Biochemist: The target is the Myb/SANT-like DNA-binding domain-containing protein of Pleurodeles waltl: MARVSGERAPAFTSEELERLVDGVLPQYRLIYGTPEQQVSANQKKGIWRAIAKDERTLGVYDRRSTHCRKRWEDLRRWARKTAEAQLGMASQ

The starting nanobody, numbered sequentially like the target, is: QLQLVESGGGLVQAGGSMRLSCAASGTIKNYVVGWHRQAPGKQRELVAKIDIFDTDRDDSVKGRFTISRDNTKNTVYLQMNSLKVEDTAVYYCAAVSITSGFKLYWGQGTQVTVSS

Computed backbone of the complex, before any changes:
Amino acid sequence: MARVSGERAPAFTSEELERLVDGVLPQYRLIYGTPEQQVSANQKKGIWRAIAKDERTLGVYDRRSTHCRKRWEDLRRWARKTAEAQLGMASQ
Amino acid sequence: QLQLVESGGGLVQAGGSMRLSCAASGTIKNYVVGWHRQAPGKQRELVAKIDIFDTDRDDSVKGRFTISRDNTKNTVYLQMNSLKVEDTAVYYCAAVSITSGFKLYWGQGTQVTVSS
């Protein structure tokens, strides 16, 4: 459950979301893969810090690693749910 | 506005194989893509989908169809093996954006005919 109070960061723009996808996809197995594929927790934090640093080069907002990780996990969850429904509903 | 164009369909003998292509007019990496088919007199049905992570694949034809993507070519493929007469249909690709409000785009379809 997202915390509501104190949230001041603006929503990710479409450009920020595209950059987020570009940052995560090459690293996906290292973060979410099998136990043999995954890197350590500290290494995952480093990956998210690098993704956030790259996001900040867009000049939109000071995105931090936690912001990027949480946004990605929400996006991943929504993509599965919404895309599966839209693609599956055509058969009914 | 993403445009999708299917190709690779045609006539194939039962037991044979065929690869369909779905070429996109722009970047496809931000899309969940599905292949659907519609046989005469039947409703359109999803037969395979691939999300933006290559490891999250799903198909509905008992492992005979394999979906894959090549983001550098903005193309999604459907490899169809062990084809049966009941696979005869118009095959459509569909794409759903995950970064632009989950807009759904459809191709115009390609005919696959499996002869006995």
């Amino acid at each position: 459950m997202a915390r509501v109070s104190g949230e001041r960061a603006p929503a990710f723009t479409s450009e920020e979301l595209e950059r987020l996808v570009d940052g995560v996809l090459p690293q996906y197995r290292l973060i979410y893969g099998t136990p043999e594929q995954q890197v350590s927790a500290n290494q995952k934090k480093g990956i998210w810090r690098a993704i956030a640093k790259d996001e900040r080069t867009l000049g939109v907002y000071d995105r931090r690693s936690t912001h990027c990780r949480k946004r990605w996990e929400d996006l991943r969850r929504w993509a599965r749910k919404t895309a599966e429904a839209q693609l599956g509903m055509a058969s009914q | 506005q993403l445009q999708l164009v299917e190709s690779g369909g045609g006539l194939v003998q039962a037991g044979g194989s065929m690869r369909l292509s779905c070429a996109a007019s722009g970047t496809i990496k931000n899309y969940v893509v599905g292949w659907h088919r519609q046989a005469p007199g039947k409703q359109r049905e999803l037969v395979a989908k691939i999300d933006i992570f290559d490891t999250d694949r799903d198909d509905s034809v008992k492992g005979r169809f394999t979906i894959s993507r090549d983001n550098t070519k903005n193309t999604v493929y459907l490899q169809m093996n062990s084809l049966k007469v009941e696979d005869t249909a118009v095959y459509y690709c569909a794409a759903v954006s995950i970064t632009s409000g989950f807009k759904l785009y459809w191709g115009q379809g390609t005919q696959v005919t499996v002869s006995s």

Structural biologist: All structures and binding effects here come from computation rather than measurement.

Biochemist: Does the nanobody bind more tightly or loosely with Asn30Tyr and Lys49Asn?

Structural biologist: Far more tightly, by prediction, so this becomes the working design. In CDR1, Asn30 only grazes the target's Glu18 and Val21, whereas Tyr30 packs against both and hydrogen-bonds to Asp22. That plausibly outweighs losing the CDR2 salt bridges from Lys49 to target Glu84 and Asp56 to target Arg80.

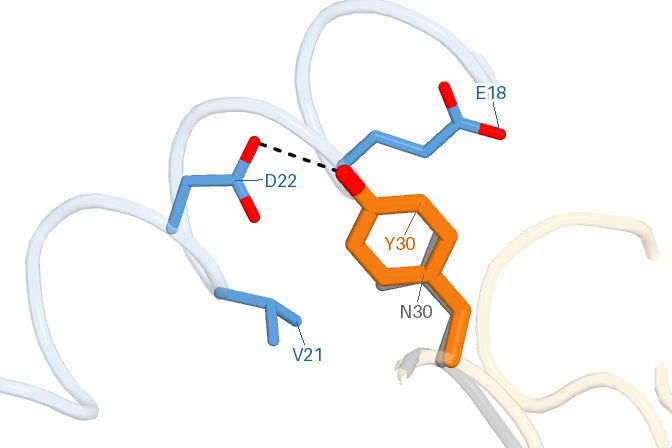
Asn30Tyr, old side chain gray and new orange, with target Glu18, Val21 and Asp22 in blue. Only one of the repeated predictions is pictured each time, with dashes for its possible hydrogen bonds; a bond that most other predictions lack is treated as absent in the text.

Biochemist: Imagine adding Gly34Trp, Phe53Tyr and Ser100Thr. How would affinity compare?

Structural biologist: Predicted affinity is lower, so the edits are dropped. In CDR2, Phe53 contacts target Leu25, Tyr28, Trp72 and Arg76; the more polar tyrosine keeps only Tyr28. Bulky Trp34 reaches target Gln86, the binder shifts, and framework His36 loses its hydrogen bond to target Leu87. Position 100 stays peripheral.

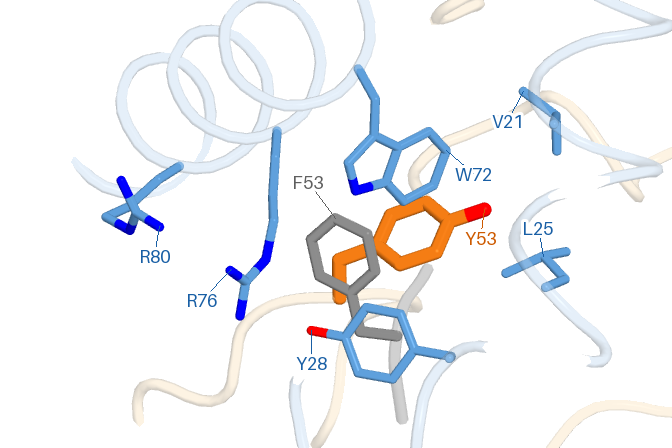
Phe53Tyr with target Leu25, Tyr28, Trp72 and Arg76.

Biochemist: Is Lys29Arg with Arg57Tyr an improvement over the working design?

Structural biologist: No, it's a predicted step backward. Arg29 keeps the salt bridge to target Asp22 and adds contact with Leu25, while position 57 hardly engages either way. Binder Phe53 loses target Arg76, but other contacts form, so the cause is unclear.

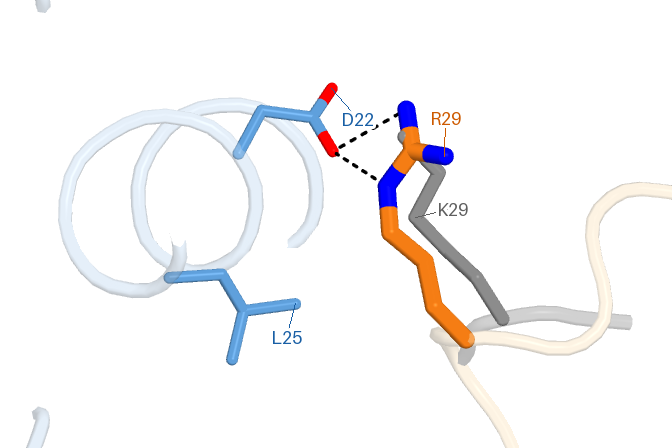
Lys29Arg with target Asp22 and Leu25.

Biochemist: Are Ala94Tyr and Thr99Ser, both in CDR3, likely to hurt the interaction?

Structural biologist: Yes, they are expected to hurt badly. Ser99 gains a hydrogen bond to target Glu18 but, lacking threonine's methyl, loses Leu17. The much larger Tyr94 meets target Ala83, the binder repositions, and its His36 and Val96 lose interactions with target Leu87, perhaps through crowding.

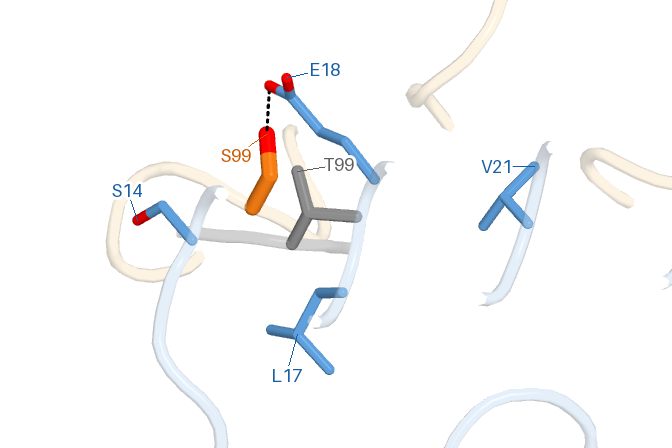
Thr99Ser with target Ser14, Leu17 and Glu18.

Biochemist: Do Val32Ala and Gly34Glu make the working design tighter or looser?

Structural biologist: Much looser, in the model. Shortening Val32 in CDR1 removes its packing against target Ala83 and Leu87, and Glu34 brings a charge near those nonpolar residues, probably a poor match. Binder His36 and Val96 again lose interactions there.

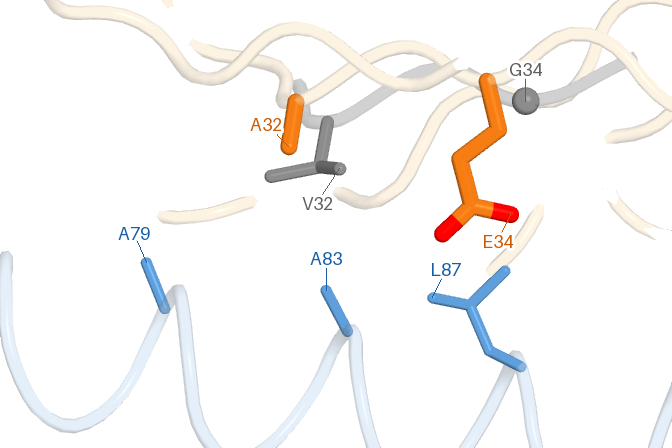
Val32Ala and Gly34Glu with target Ala79, Ala83 and Leu87.

Biochemist: Suppose only Ser100Arg and Phe102Gly are added. What happens to affinity?

Structural biologist: Computed affinity rises, and both CDR3 edits are kept. Ser100 merely brushes target Ser14; Arg100 rests against it and forms a salt bridge with Glu18. Gly102 gives up the ring's contacts with target Ala79 and Thr82, but binder Ile98 gains target Trp78 and Thr99 hydrogen-bonds to target Glu18, possibly because the loop settles more freely.

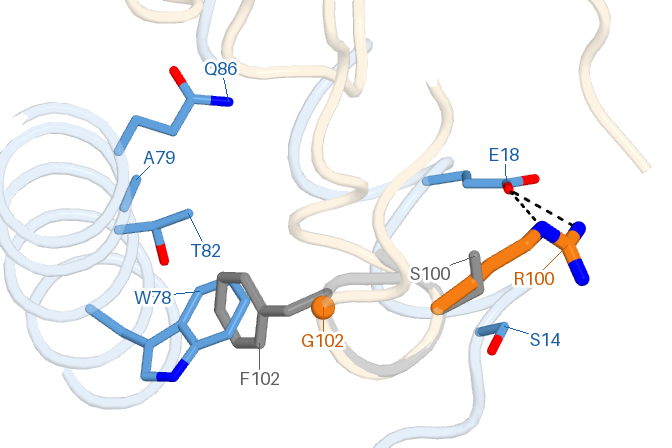
Phe102Gly and Ser100Arg with target Ser14, Glu18, Trp78, Ala79 and Thr82.

Biochemist: Do Lys29Asp and Ala94Asp improve on that?

Structural biologist: No, predicted binding weakens. Lys29's salt bridge with target Asp22 gives way to two neighboring negative charges. Their repulsion may outweigh the gains, which include a hydrogen bond from the previously unengaged position 94 to target Gln86.

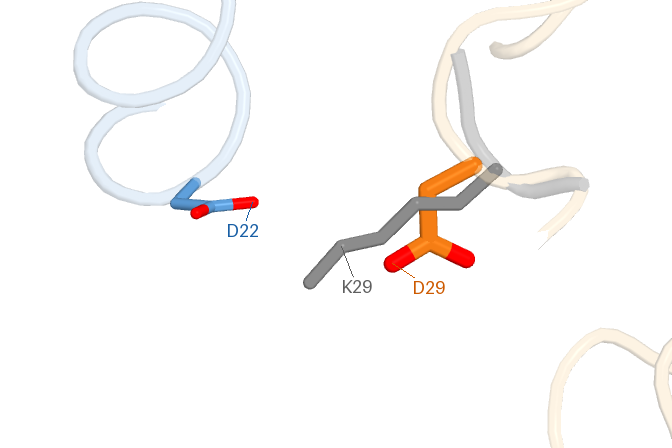
Lys29Asp with target Asp22.

Biochemist: Would Val32Ala, Asn49Lys and Phe53Leu harm binding?

Structural biologist: No, they are predicted to help, and all three join the working design. Leu53 keeps the ring's contacts with target Tyr28, Trp72 and Arg76 and adds Leu25. Where Asn49 scarcely reaches target Leu87, the longer lysine lies against it and hydrogen-bonds to the Gly88 backbone. The binder shifts, bringing framework Leu46 onto target Gly88, Met89 and Ala90. Ala32 loses packing, so it may simply be tolerated.

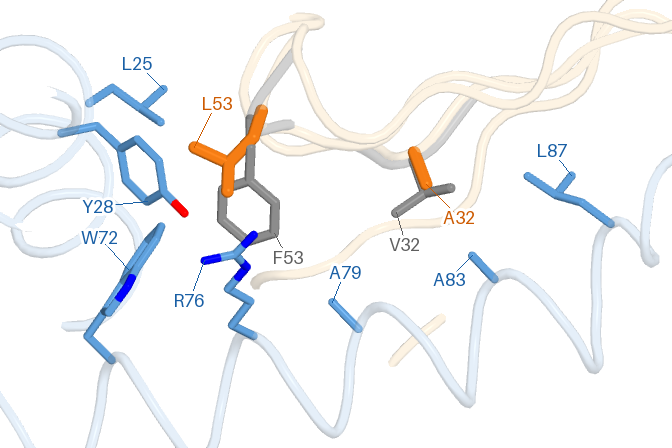
Phe53Leu and Val32Ala with target Leu25, Tyr28, Trp72, Arg76 and Ala83.

Biochemist: Is the design with Tyr30Lys and Val33Met tighter or looser?

Structural biologist: Far looser, by prediction. Lys30 forms salt bridges with target Glu18 and Asp22 but lacks tyrosine's packing on Asp22, suggesting that charge cannot replace the ring. Position 33 remains marginal, while binder Leu46 and Lys49 lose contacts with the target's C-terminal loop.

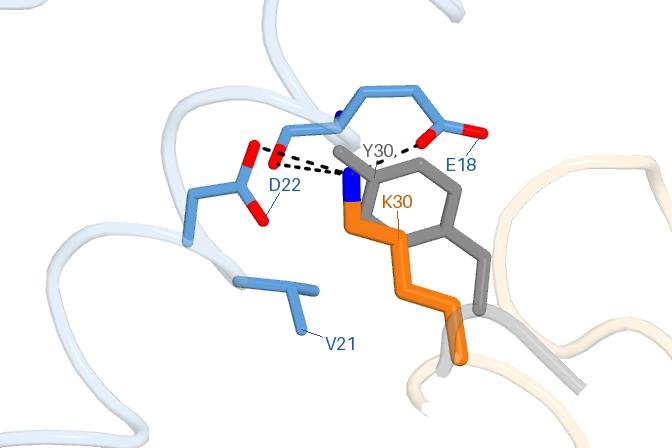
Tyr30Lys with target Glu18, Val21 and Asp22.

Biochemist: Picture the working design with Lys49Leu, Ile98Leu and Gly102Thr. How does affinity compare?

Structural biologist: Modelled affinity is lower. Leu49 meets target Ala83 and Glu84 but cannot make lysine's hydrogen bond to Gly88, and binder Leu46 loses that loop too. Leu98 trades target Leu75 for Thr82. Thr102 touches target Trp78 but loses glycine's backbone hydrogen bond to Gln86.

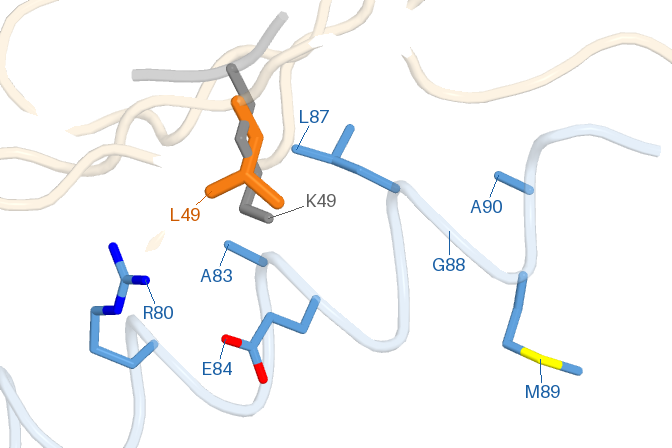
Lys49Leu with target Ala83, Glu84, Leu87 and Gly88.

Biochemist: Is Asp58Val with Arg100Ile an improvement?

Structural biologist: No, it's a computed setback. Val58 still touches target Ala90, but without aspartate's hydrogen bond to its backbone. Ile100 forfeits salt bridges to target Glu15 and Glu18, and binder Thr99 loses its hydrogen bonds. Hydrophobic side chains seem ill suited to these polar partners.

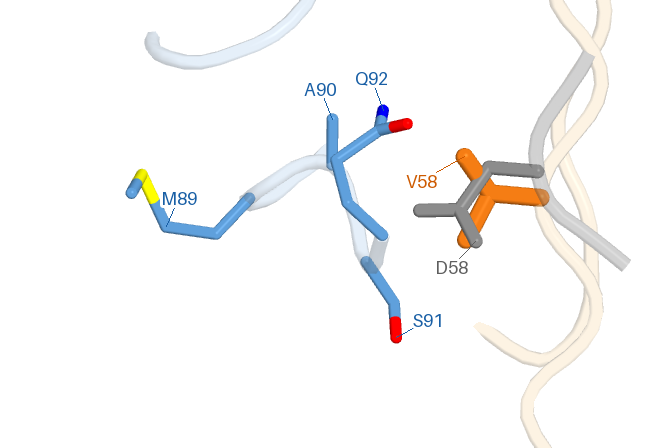
Asp58Val with target Met89, Ala90, Ser91 and Gln92.

Biochemist: Are Tyr30Thr and Thr99Tyr likely to weaken binding?

Structural biologist: Yes, the predicted loss is large. The smaller Thr30 keeps target Val21 but loses Glu18 and Asp22. Tyr99 still lies against target Leu17 and Glu18, yet without threonine's hydrogen bonds to Ser14 and Glu18. Both edits thus remove contacts from the same helix.

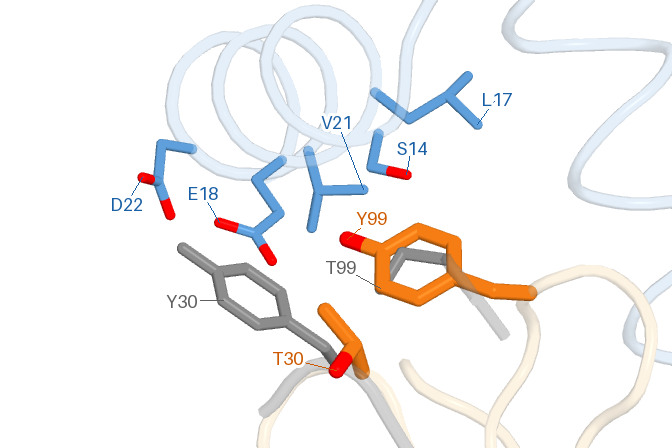
Thr99Tyr and Tyr30Thr with target Ser14, Leu17, Glu18, Val21 and Asp22.

Biochemist: With Leu53Phe and Gly102Phe, is binding tighter or looser?

Structural biologist: Looser, in the model. Phe53 exchanges target Leu25 for Ala79. Phe102 meets target Trp78 and Thr82 but loses the backbone bond to Gln86, and binder Lys49 loses its bond to target Gly88. The added aromatic surface apparently doesn't compensate.

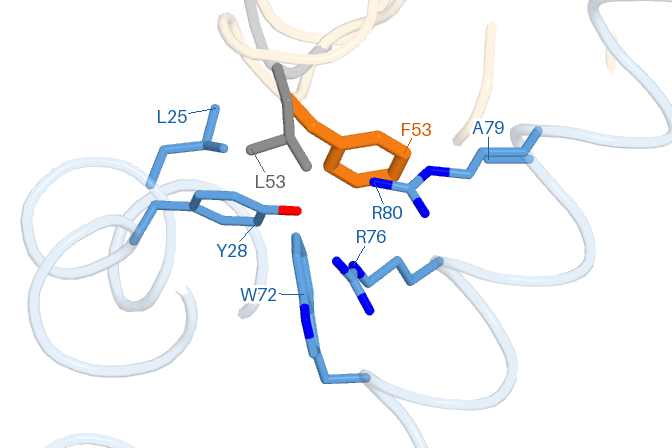
Leu53Phe with target Leu25, Tyr28, Trp72, Arg76 and Ala79.

Biochemist: If a design differs from the working one only by Asp58Tyr and Thr99Lys, how does it compare?

Structural biologist: Its expected affinity is much lower. Tyr58 loses the hydrogen bond to target Ala90 and finds no lasting partner. Lys99 gains a salt bridge to target Glu18 but loses Leu17 and the backbone bond to Ser14, so fit may matter more than charge here.

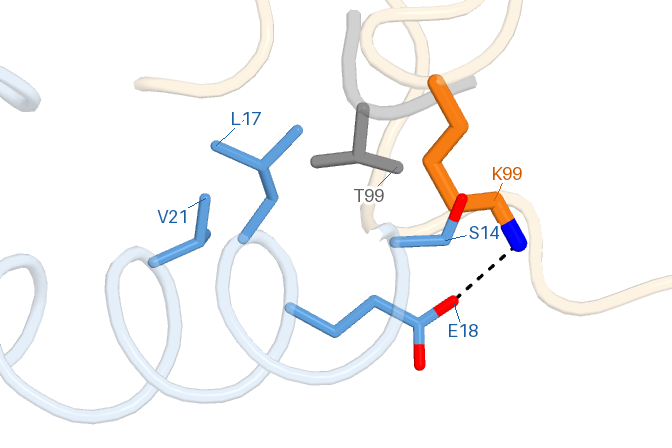
Thr99Lys with target Ser14, Leu17 and Glu18.

Biochemist: Do Leu53Tyr and Ile98Leu improve the working design?

Structural biologist: No, predicted binding falls. Tyr53 loses target Leu25, while Leu98 keeps target Trp78 and Ala79 but again misses Leu75, which isoleucine's branching appears to suit better. Binder Arg100 also loses its salt bridge to target Glu15.

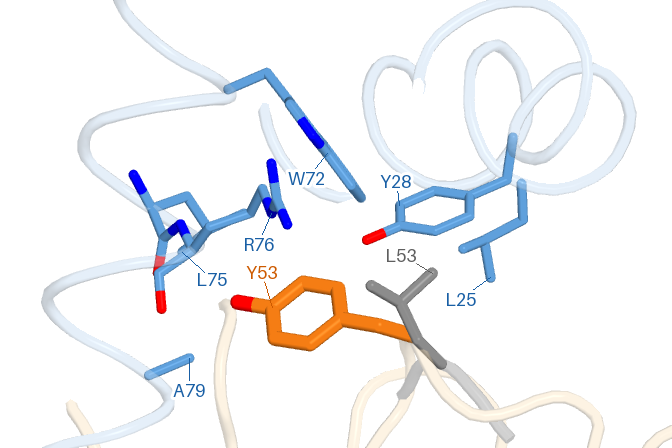
Leu53Tyr with target Leu25, Tyr28, Trp72 and Arg76.

Biochemist: Would Ile98Arg and Leu104Phe hurt the interaction?

Structural biologist: Yes, that is the prediction. Arg98 hydrogen-bonds to the backbone of target Leu75 but gives up isoleucine's nonpolar packing on Leu75 and Trp78. Phe104 covers target Gln86, Leu87 and Ala90, a stretch leucine only skims, yet binder Leu46 loses Gly88 through Ala90 of the target.

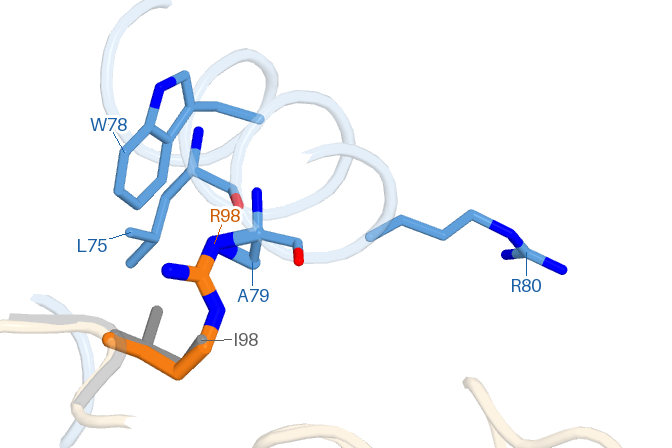
Ile98Arg with target Leu75, Trp78 and Ala79.

Biochemist: Which design is best overall?

Structural biologist: The one carrying Asn30Tyr, Val32Ala, Phe53Leu, Ser100Arg and Phe102Gly, with Lys49 restored. Its interface is confidently modelled, and it is predicted to bind far better than the start: QLQLVESGGGLVQAGGSMRLSCAASGTIKYYAVGWHRQAPGKQRELVAKIDILDTDRDDSVKGRFTISRDNTKNTVYLQMNSLKVEDTAVYYCAAVSITRGGKLYWGQGTQVTVSS

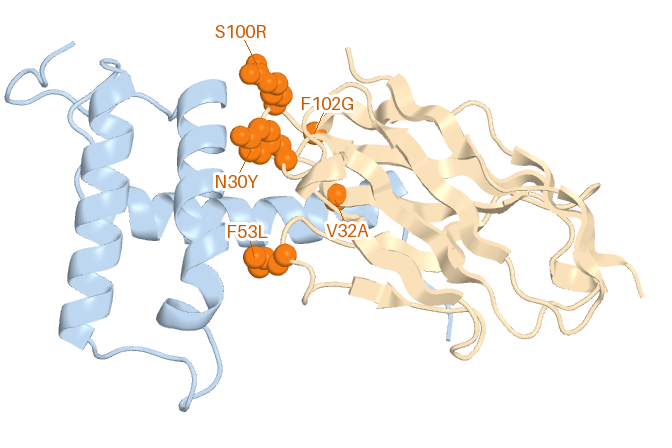
The final complex, target pale blue and binder pale orange, with side chains that differ from the start as orange spheres.

Biochemist: What does this target want from a binder?

Structural biologist: The edits all come in groups, so individual preferences are inferences. Along the target's acidic helix, the predictions favor positive Lys29 and Arg100, a ring that packs and hydrogen-bonds at Tyr30, and small, polar Thr99. They favor aliphatic side chains on the nonpolar patches: Leu53 against target Leu25, Tyr28 and Trp72, and Ile98 against target Leu75, Trp78 and Ala79. Around target Gln86 to Ala90, they favor packing from binder Leu46 and Val96, with hydrogen bonds from His36, Lys49, Asp58 and the Gly102 backbone.

They argue against a negative charge facing target Asp22, bulk or charge at binder positions 34 and 94, tyrosine at 53, and sacrificing the fit of Tyr30 or Thr99 for a salt bridge.